Mutations in an antibody Fv designed against ribosomal protein eL31

The target is large ribosomal subunit protein eL31 (rpl31e) from Aeropyrum pernix.

Target sequence: MPSEGTWVYVVNLRRVYWGRRTRRAIRAVRMVREFVRRHTKADEVVIDNELNNYIWSRSREKPPARVKIIVSIREEEPEEGGERIRKAVVRLAGRKLRPGRYKG

Starting Fv: VH: QVQLQQSGPRLVRPSQTLSLTCAISGDSVSSNSAAWSWIRQSPSRGLEWLGRTYYRSDWYNDYAVSVKSRITVNPDTSRNQFTLQLNSVTPEDTALYYCARHDYDSEGYYFDYWGQGTLVTVSS VL: QSALTQPASVSGSPGQSITISCTGTSSDVGGWNYVSWYQQHPDKAPKVLLYEVSNRPSGVSSRFSGSKSGNTASLTISGLQAEDQADYHCSSYTSDSTYVFGGGTKLTVL

A model of the two together, with the target as the first chain:
Amino acid sequence: MPSEGTWVYVVNLRRVYWGRRTRRAIRAVRMVREFVRRHTKADEVVIDNELNNYIWSRSREKPPARVKIIVSIREEEPEEGGERIRKAVVRLAGRKLRPGRYKG
Amino acid sequence: QVQLQQSGPRLVRPSQTLSLTCAISGDSVSSNSAAWSWIRQSPSRGLEWLGRTYYRSDWYNDYAVSVKSRITVNPDTSRNQFTLQLNSVTPEDTALYYCARHDYDSEGYYFDYWGQGTLVTVSS
Amino acid sequence: QSALTQPASVSGSPGQSITISCTGTSSDVGGWNYVSWYQQHPDKAPKVLLYEVSNRPSGVSSRFSGSKSGNTASLTISGLQAEDQADYHCSSYTSDSTYVFGGGTKLTVL
Repeated sequence: MPSEGTWVYVVNLRRVYWGRRTRRAIRAVRMVREFVRRHTKADEVVIDNELNNYIWSRSREKPPARVKIIVSIREEEPEEGGERIRKAVVRLAGRKLRPGRYKG
Repeated sequence: QVQLQQSGPRLVRPSQTLSLTCAISGDSVSSNSAAWSWIRQSPSRGLEWLGRTYYRSDWYNDYAVSVKSRITVNPDTSRNQFTLQLNSVTPEDTALYYCARHDYDSEGYYFDYWGQGTLVTVSS
Repeated sequence: QSALTQPASVSGSPGQSITISCTGTSSDVGGWNYVSWYQQHPDKAPKVLLYEVSNRPSGVSSRFSGSKSGNTASLTISGLQAEDQADYHCSSYTSDSTYVFGGGTKLTVL
């Protein structure tokens, strides 16, 4: 697993519609978080405000079926000298950005 | 075609509140994909993003840390406009203020439409 | 504080290529593919040249190109023309859900 970098993914959120209607947006955000943890091995995942608000944009019961995300992975040292952590910051990706790995 | 029309020049005294208005034509302030920002420009600081308002089933705001304690950006859906309110101004708030649109359903994430600018001078 | 560092000025002769740098941190330029470049002529609002590092909106000349390496983004203008004389600003999204701009670069065409 590369230690740092930027990736673009498309996350399929349709499975949230199989559960309770009132929790679909909450589950959709959780699905994004778990997707990112699984694919990047991040210790901490931070969802950008705009992405979170996009997922909630219609209602709690109608999250988008798919979302394109851009994920920035950085390793940070804890203030107290513990092990480095992998932190993922996740934002809504631009419509024309192709999925894949991006240097930087 | 989107156009942003700003209020005219302002002279404001220190400690007062700056209020600016940006009127929108060709789009809705409540557009589900747009966000509406205030950006200012001064010789000493260049361009500085201040904050935004946007509608995603409810109204949300994001503000720059440097002004977060003093800024409010509000929509007005009935007039299809949005406003900047900046409290407790000082001469360092003297700048040319722009409003701008960001629309993630367009080509990408950038400020695609800008107002003409409003010169604001803070002076006693 | 200007979060992004640009040279204050650059110059070039007609027909030459020039490059303007924009240096940030891993929390902005380095961490995101959301670097944009804006051209600003005197007394006018900025106009986008590039978004998401290297993409050109419709109507922007292919003489403008962009790239990024690490925490530094670059705008390259090839075939320099008199009308390219303007201020150039870079911007980036940040990990705090805000935007930052560079200090601006004045391009002089000799």

All structures here are modelled, and every effect on binding is predicted from them rather than measured.

With H:E107->Y in CDR-H3, the step 1 design is predicted to rank far above the start. (H: and L: mark the binder's heavy and light chains, target residues have no prefix, and each chain is numbered sequentially.) The starting Fv has no reliable binding mode. The tyrosine now lies against T6, Y102 and K103, hydrogen-bonds to the K103 backbone and bonds to R91 through its own backbone. An aromatic ring plausibly offers this patch a packing surface that glutamate lacks. This design becomes the baseline, the best so far, to which new mutations are added.

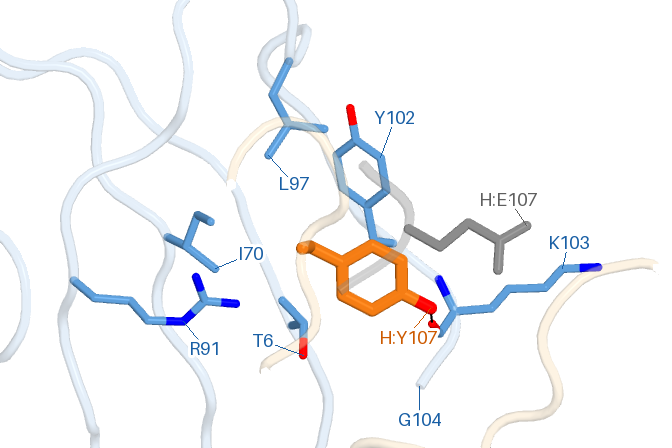
H:E107->Y near T6, R91, Y102 and K103, with the old binder overlaid on the new pose, the old side chain gray, the new one orange and target residues blue. These views use one predicted model apiece and draw its polar contacts as dashes; the discussion ignores those that don't recur across predictions.

In step 2, modelling places H:Y107->W far below the baseline. The tyrosine's contacts give way to an uncertain placement of the whole Fv. The larger ring may be hard to accommodate in this sequence background, but there are no dependable contacts to confirm that. H:Y107 stays.

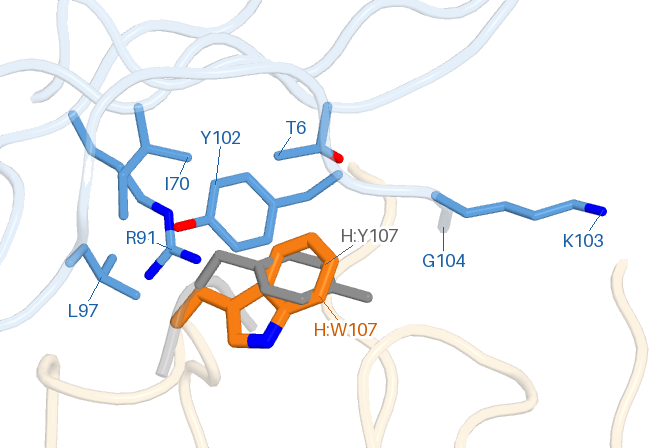
H:Y107->W beside T6, R91, Y102 and K103.

Step 3 combines H:N32->D, L:N33->D, L:E52->Y and L:S95->Y, and is expected to strengthen binding. In CDR-H1, H:D32 turns a glancing contact with R95 into packing and a salt bridge, while in CDR-L1, L:D33 replaces packing against R74 with a salt bridge. In CDR-L2, where glutamate only grazed the target, L:Y52 hydrogen-bonds to T6 and S72, rests on T6 and K103, and bonds to K103 through its backbone. L:Y95 in CDR-L3 reaches V46 and hydrogen-bonds to K87, whereas serine made no lasting contact. L:S54 and L:N55 also gain bonds to K103, although H:Y107 loses both of its hydrogen bonds. Charge pairing and broader aromatic packing may both contribute, and all four mutations are kept.

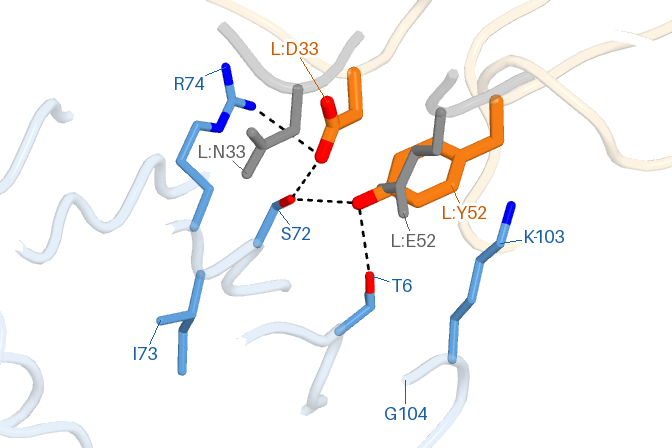
L:E52->Y and L:N33->D with T6, S72, R74 and K103.

The step 4 variant, carrying H:Y107->F, L:S36->T and L:Y99->W, behaves in the model as an improved binder. H:F107 keeps the packing against I70 and Y102 and recovers the backbone bond to R91, suggesting that the hydroxyl is dispensable. L:36 in CDR-L1 and L:99 in CDR-L3 make no persistent target contact before or after, so any contribution from them is presumably indirect. All three enter the baseline.

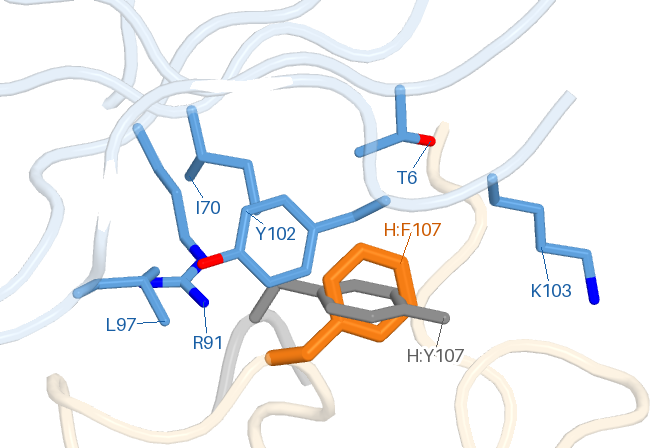
H:Y107->F among I70, R91 and Y102.

In step 5, H:R101->K, H:F107->W and L:D96->S probably leave the modelled Fv binding less tightly, though the result is uncertain. H:W107 retains Y102 and the R91 bond while trading I70 for L97 and G104. H:101 in CDR-H3 stays off the target, and L:96 in CDR-L3 skims N49 with either side chain. The salt bridge to E50 passes from H:R52 to H:R56, and H:D105 loses its bond to the K96 backbone. These scattered shifts implicate no single mutation, and none is kept.

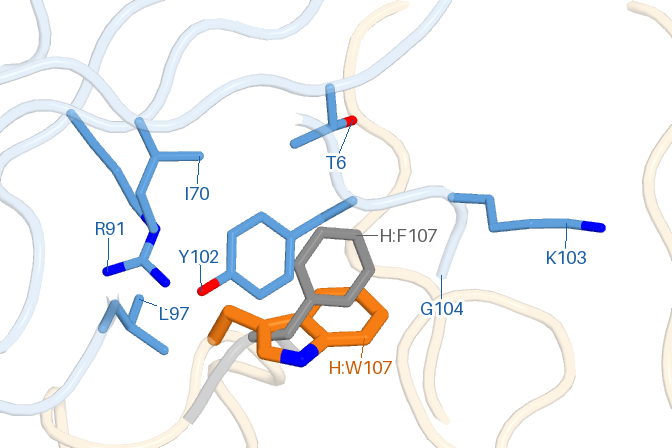
H:F107->W with I70, R91, L97, Y102 and G104.

With L:T36->L and L:D96->S in step 6, the binder is predicted to rank alongside the baseline. L:36 still has no stable contact, and serine brushes N49 much as aspartate did. Both positions appear tolerant of these changes, and the baseline stands.

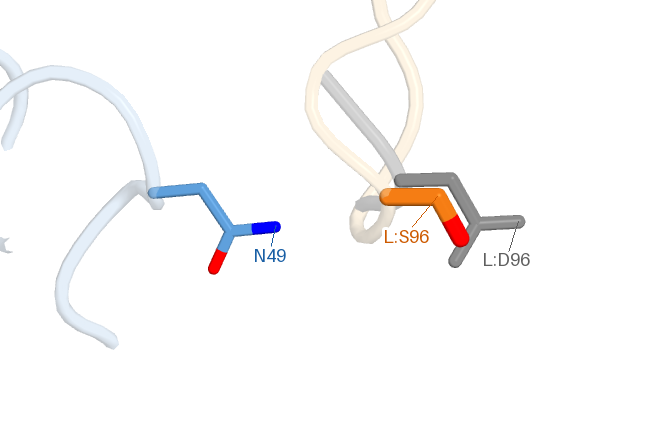
L:D96->S next to N49.

Computation places step 7, with H:D58->K, L:S26->K and L:D96->S, below the baseline. H:K58 in CDR-H2 lies more fully against S57 than aspartate did, but L:K26 in CDR-L1 loses a faint contact with E79, and L:S96 loses one with N49. Such small changes do not readily explain the decline. The set is discarded.

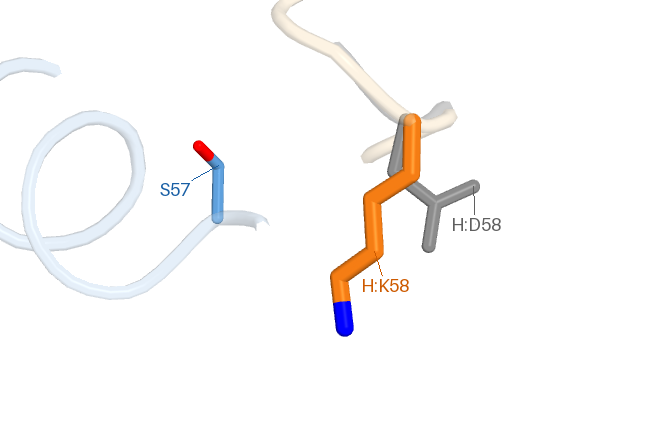
H:D58->K next to S57.

Step 8 joins H:D58->K and L:D96->S with H:H102->Q, and is expected to leave binding unchanged. H:58 only grazes S57 before and after, L:S96 drifts from N49, and H:102 in CDR-H3 engages the target in neither form. The comparison casts suspicion on L:S26->K in step 7, unless H:Q102 offsets a cost here. The baseline is retained.

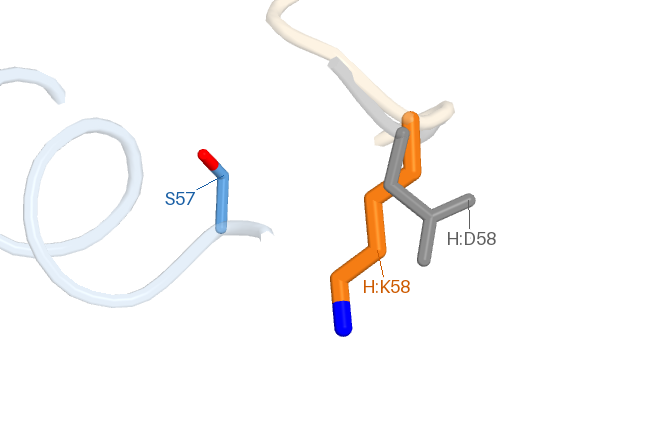
H:D58->K and target residue S57.

The step 9 variant, with H:D58->K, H:F107->W and L:D96->S, is modelled as an improved binder. Where phenylalanine met I70 and Y102, tryptophan spans T6, L97, Y102 and K103, preserving the backbone bond to R91. H:K58 settles against S57, and L:S96 still skims N49. Since those two mutations brought no gain in steps 7 and 8, the broader indole ring is the likeliest contributor. Steps 2 and 5 indicate, however, that its value depends on the surrounding sequence. All three mutations are carried forward.

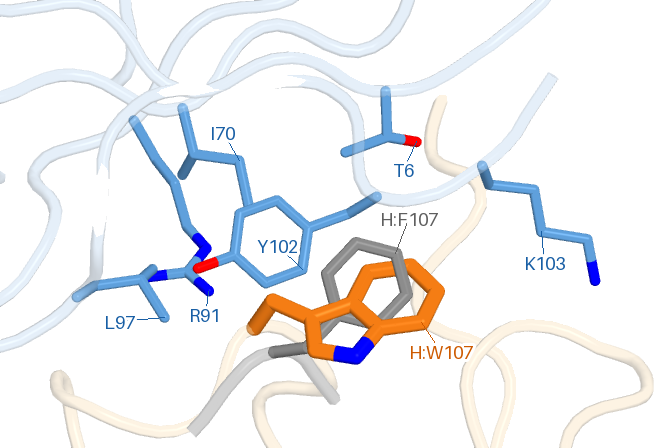
H:F107->W among T6, R91, L97, Y102 and K103.

In step 10, H:S31->E and H:Y109->W are predicted to leave the Fv binding about as tightly. H:E31 in CDR-H1 forms a salt bridge with R95, where serine had no regular contact. H:W109 in CDR-H3 stays against R91 but gives up tyrosine's hydrogen bond to E50, and H:W107 loses T6. Gains and losses may cancel, and neither mutation is adopted.

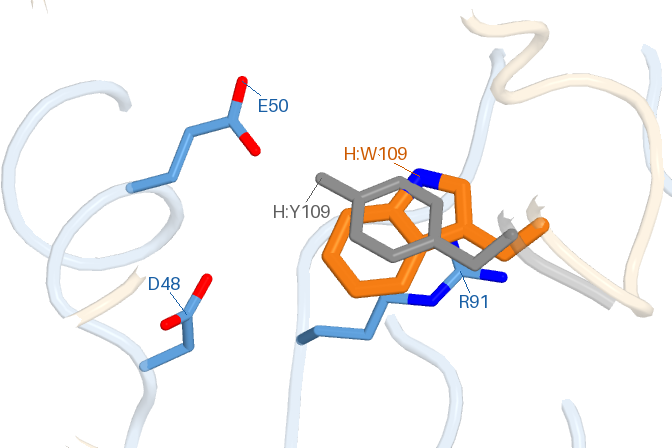
H:Y109->W near D48, E50 and R91.

With H:S31->E alone in step 11, the modelled binder ranks level with the baseline. This time the glutamate merely brushes R95, so its salt bridge seems too unreliable to add much. H:S31 remains.

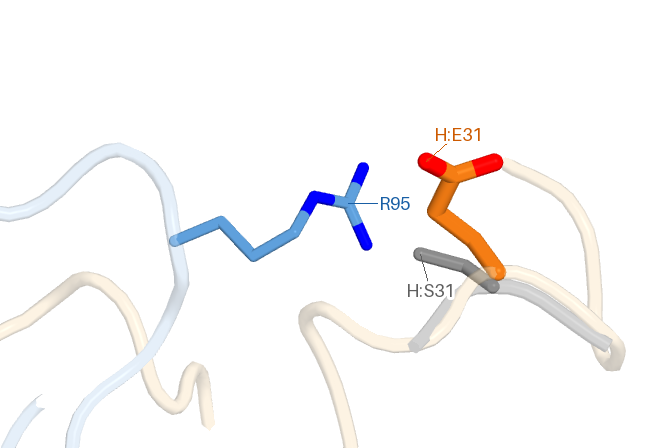
H:S31->E beside R95.

Modelling puts step 12, with H:S31->E, H:R101->K and H:W107->F, far below the baseline. Phenylalanine picks up I70 but loses L97, K103 and the backbone bond to R91, while H:Y104 loses its backbone pairing with G94. H:E31 just reaches R95, and H:101 remains out of contact. As H:S31->E was neutral alone, the two CDR-H3 mutations are the likelier causes. The set is dropped.

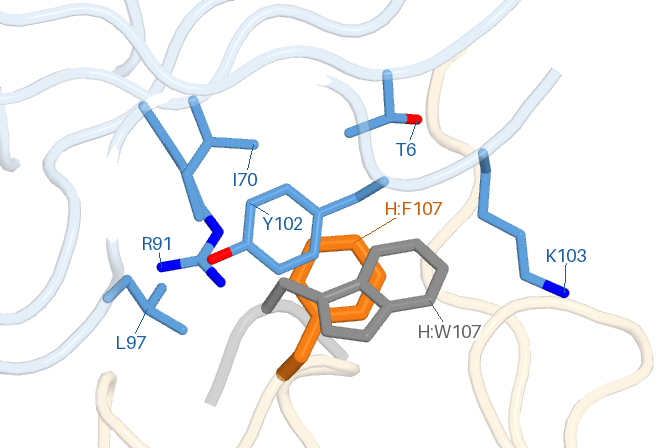
H:W107->F with T6, I70, R91, L97, Y102 and K103.

Step 13 pairs H:R56->Y with H:W107->F and is expected to weaken binding. In CDR-H2, H:Y56 keeps arginine's packing against Y54 and L92, adds R95 and hydrogen-bonds to the A93 backbone. H:F107, however, holds only Y102 and K103, and H:Y60 loses its bond to the N53 backbone. The losses apparently outweigh the gains, leaving the value of H:Y56 itself unresolved. The baseline is unchanged.

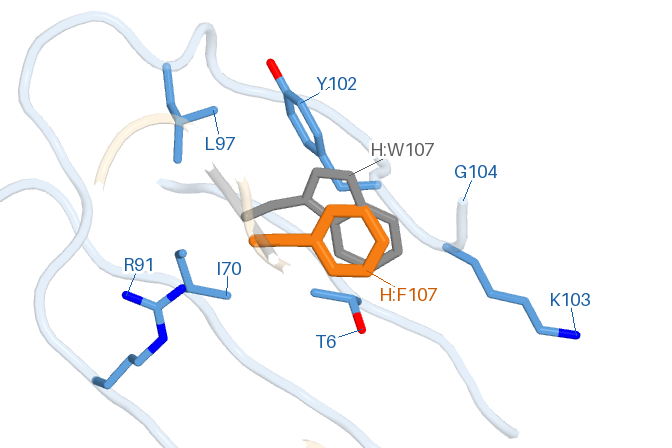
H:W107->F near T6, R91, L97, Y102 and K103.

The step 14 variant, with H:W107->F and L:Y34->F, behaves in the model as a severely compromised binder. H:F107 gains I70 but loses L97, K103 and its bond to R91. L:F34 in CDR-L1 still lies against R91 but lacks the hydroxyl that hydrogen-bonded to it. Removing two bonds to the same arginine may account for much of the decline, and neither mutation is kept.

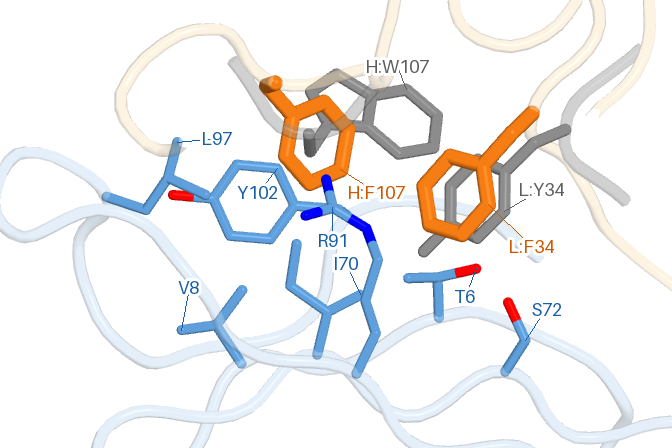
H:W107->F and L:Y34->F around T6, I70, S72, R91 and Y102.

In step 15, H:H102->Q and H:Y109->W are predicted to leave the Fv binding more tightly. H:102 has no lasting target contact in either form, and H:W109 keeps the R91 packing while losing the E50 bond. Nearby, H:W107 adds I70. Each mutation previously appeared in a neutral combination, so the pair may act by subtly reshaping CDR-H3; their own contacts do not explain the gain. Both join the baseline.

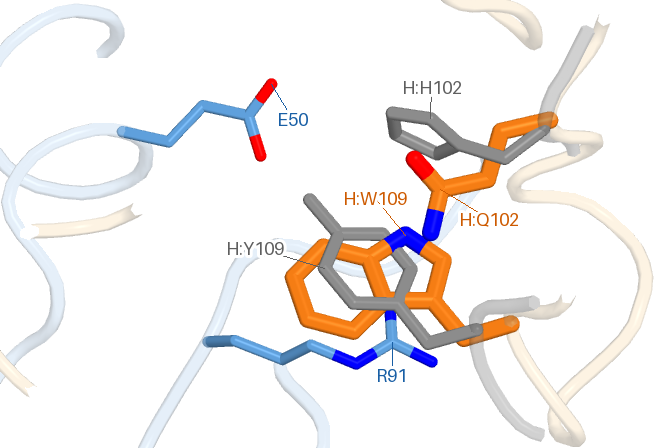
H:Y109->W and H:H102->Q with E50 and R91.

With H:R101->K, H:Q102->H and H:W107->F in step 16, the binder is predicted to rank slightly below the baseline. H:101 and H:102 stay off the target. H:F107 retains T6 and Y102 but loses I70, L97, K103 and the R91 bond. A new salt bridge from H:R56 to E50 may soften the loss. The mutations are set aside.

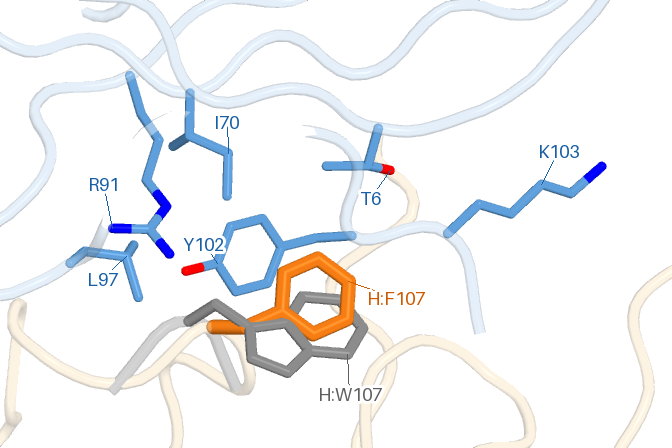
H:W107->F beside T6, I70, R91, L97, Y102 and K103.

Computation places step 17, with H:R101->K, H:Q102->H and H:W109->Y, below the baseline. Tyrosine keeps the R91 packing and restores the E50 bond, while the other two positions remain without stable contacts. The contacts therefore do not explain the decline, although it is consistent with undoing step 15. The baseline holds.

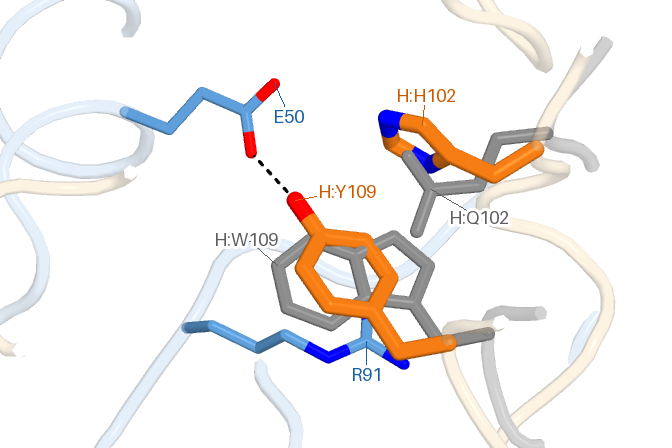
H:W109->Y and H:Q102->H with E50 and R91.

Step 18 combines H:R101->K, H:W107->F and L:T94->D, and is expected to weaken binding. H:F107 keeps T6, Y102 and the R91 bond but loses I70, L97 and K103, and L:S54 also releases K103. Neither H:101 nor L:94 in CDR-L3 engages the target before or after. Reduced packing may thus matter even when the backbone bond survives, though indirect effects cannot be excluded. The set is not adopted.

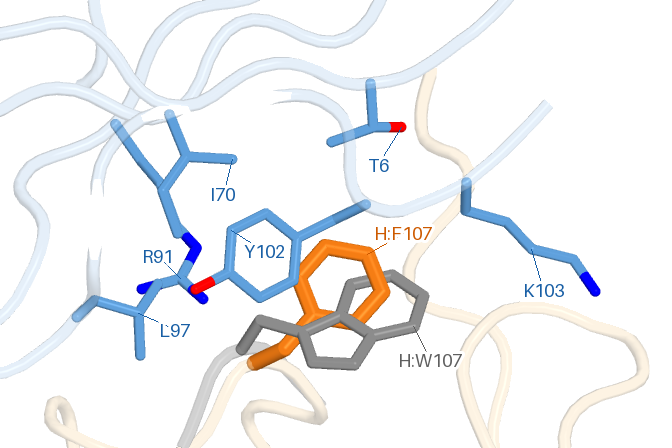
H:W107->F among T6, I70, R91, L97, Y102 and K103.

The best design overall is that of step 15, which is predicted to bind far better than the start and has a confidently modelled interface. It carries H:N32->D, H:D58->K, H:H102->Q, H:E107->W, H:Y109->W, L:N33->D, L:S36->T, L:E52->Y, L:S95->Y, L:D96->S and L:Y99->W.

Final Fv: VH: QVQLQQSGPRLVRPSQTLSLTCAISGDSVSSDSAAWSWIRQSPSRGLEWLGRTYYRSKWYNDYAVSVKSRITVNPDTSRNQFTLQLNSVTPEDTALYYCARQDYDSWGWYFDYWGQGTLVTVSS VL: QSALTQPASVSGSPGQSITISCTGTSSDVGGWDYVTWYQQHPDKAPKVLLYYVSNRPSGVSSRFSGSKSGNTASLTISGLQAEDQADYHCSSYTYSSTWVFGGGTKLTVL

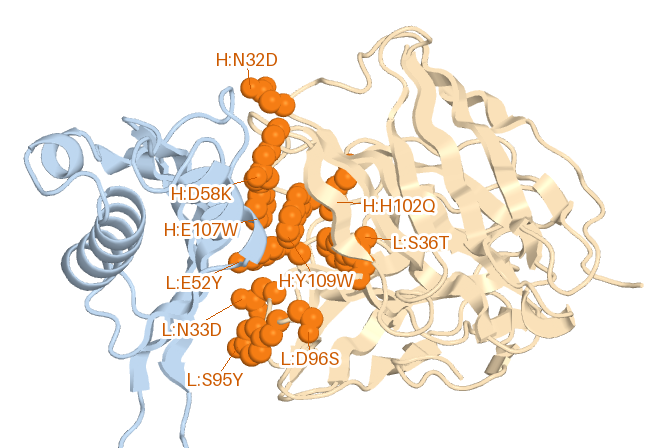
The whole final complex, with the target pale blue, the binder pale orange and side chains that differ from the start as orange spheres.

Against this target, the predictions favor an aromatic residue at H:107 covering T6, I70, L97, Y102 and K103. Tyrosine suffices to establish a binding mode, and tryptophan is favored only in the later sequence background. R91 is a second focus, receiving hydrogen bonds from the H:107 backbone and L:Y34, with L:W32, L:Y34 and H:W109 packed around it. H:Y104 and H:D105 hold the backbone of the G94 to K96 loop, while CDR-H2 meets the helix bearing E50, N53 and S57. Also favored, as a group, are aspartates at H:32 and L:33 facing R95 and R74, and tyrosines at L:52 and L:95 that both pack and hydrogen-bond on the target's strands.

The predictions argue against returning H:W107 to phenylalanine, removing the L:Y34 hydroxyl or replacing H:R101 with lysine, although each was tested only alongside other mutations. A further acidic residue at H:31 brings no predicted benefit.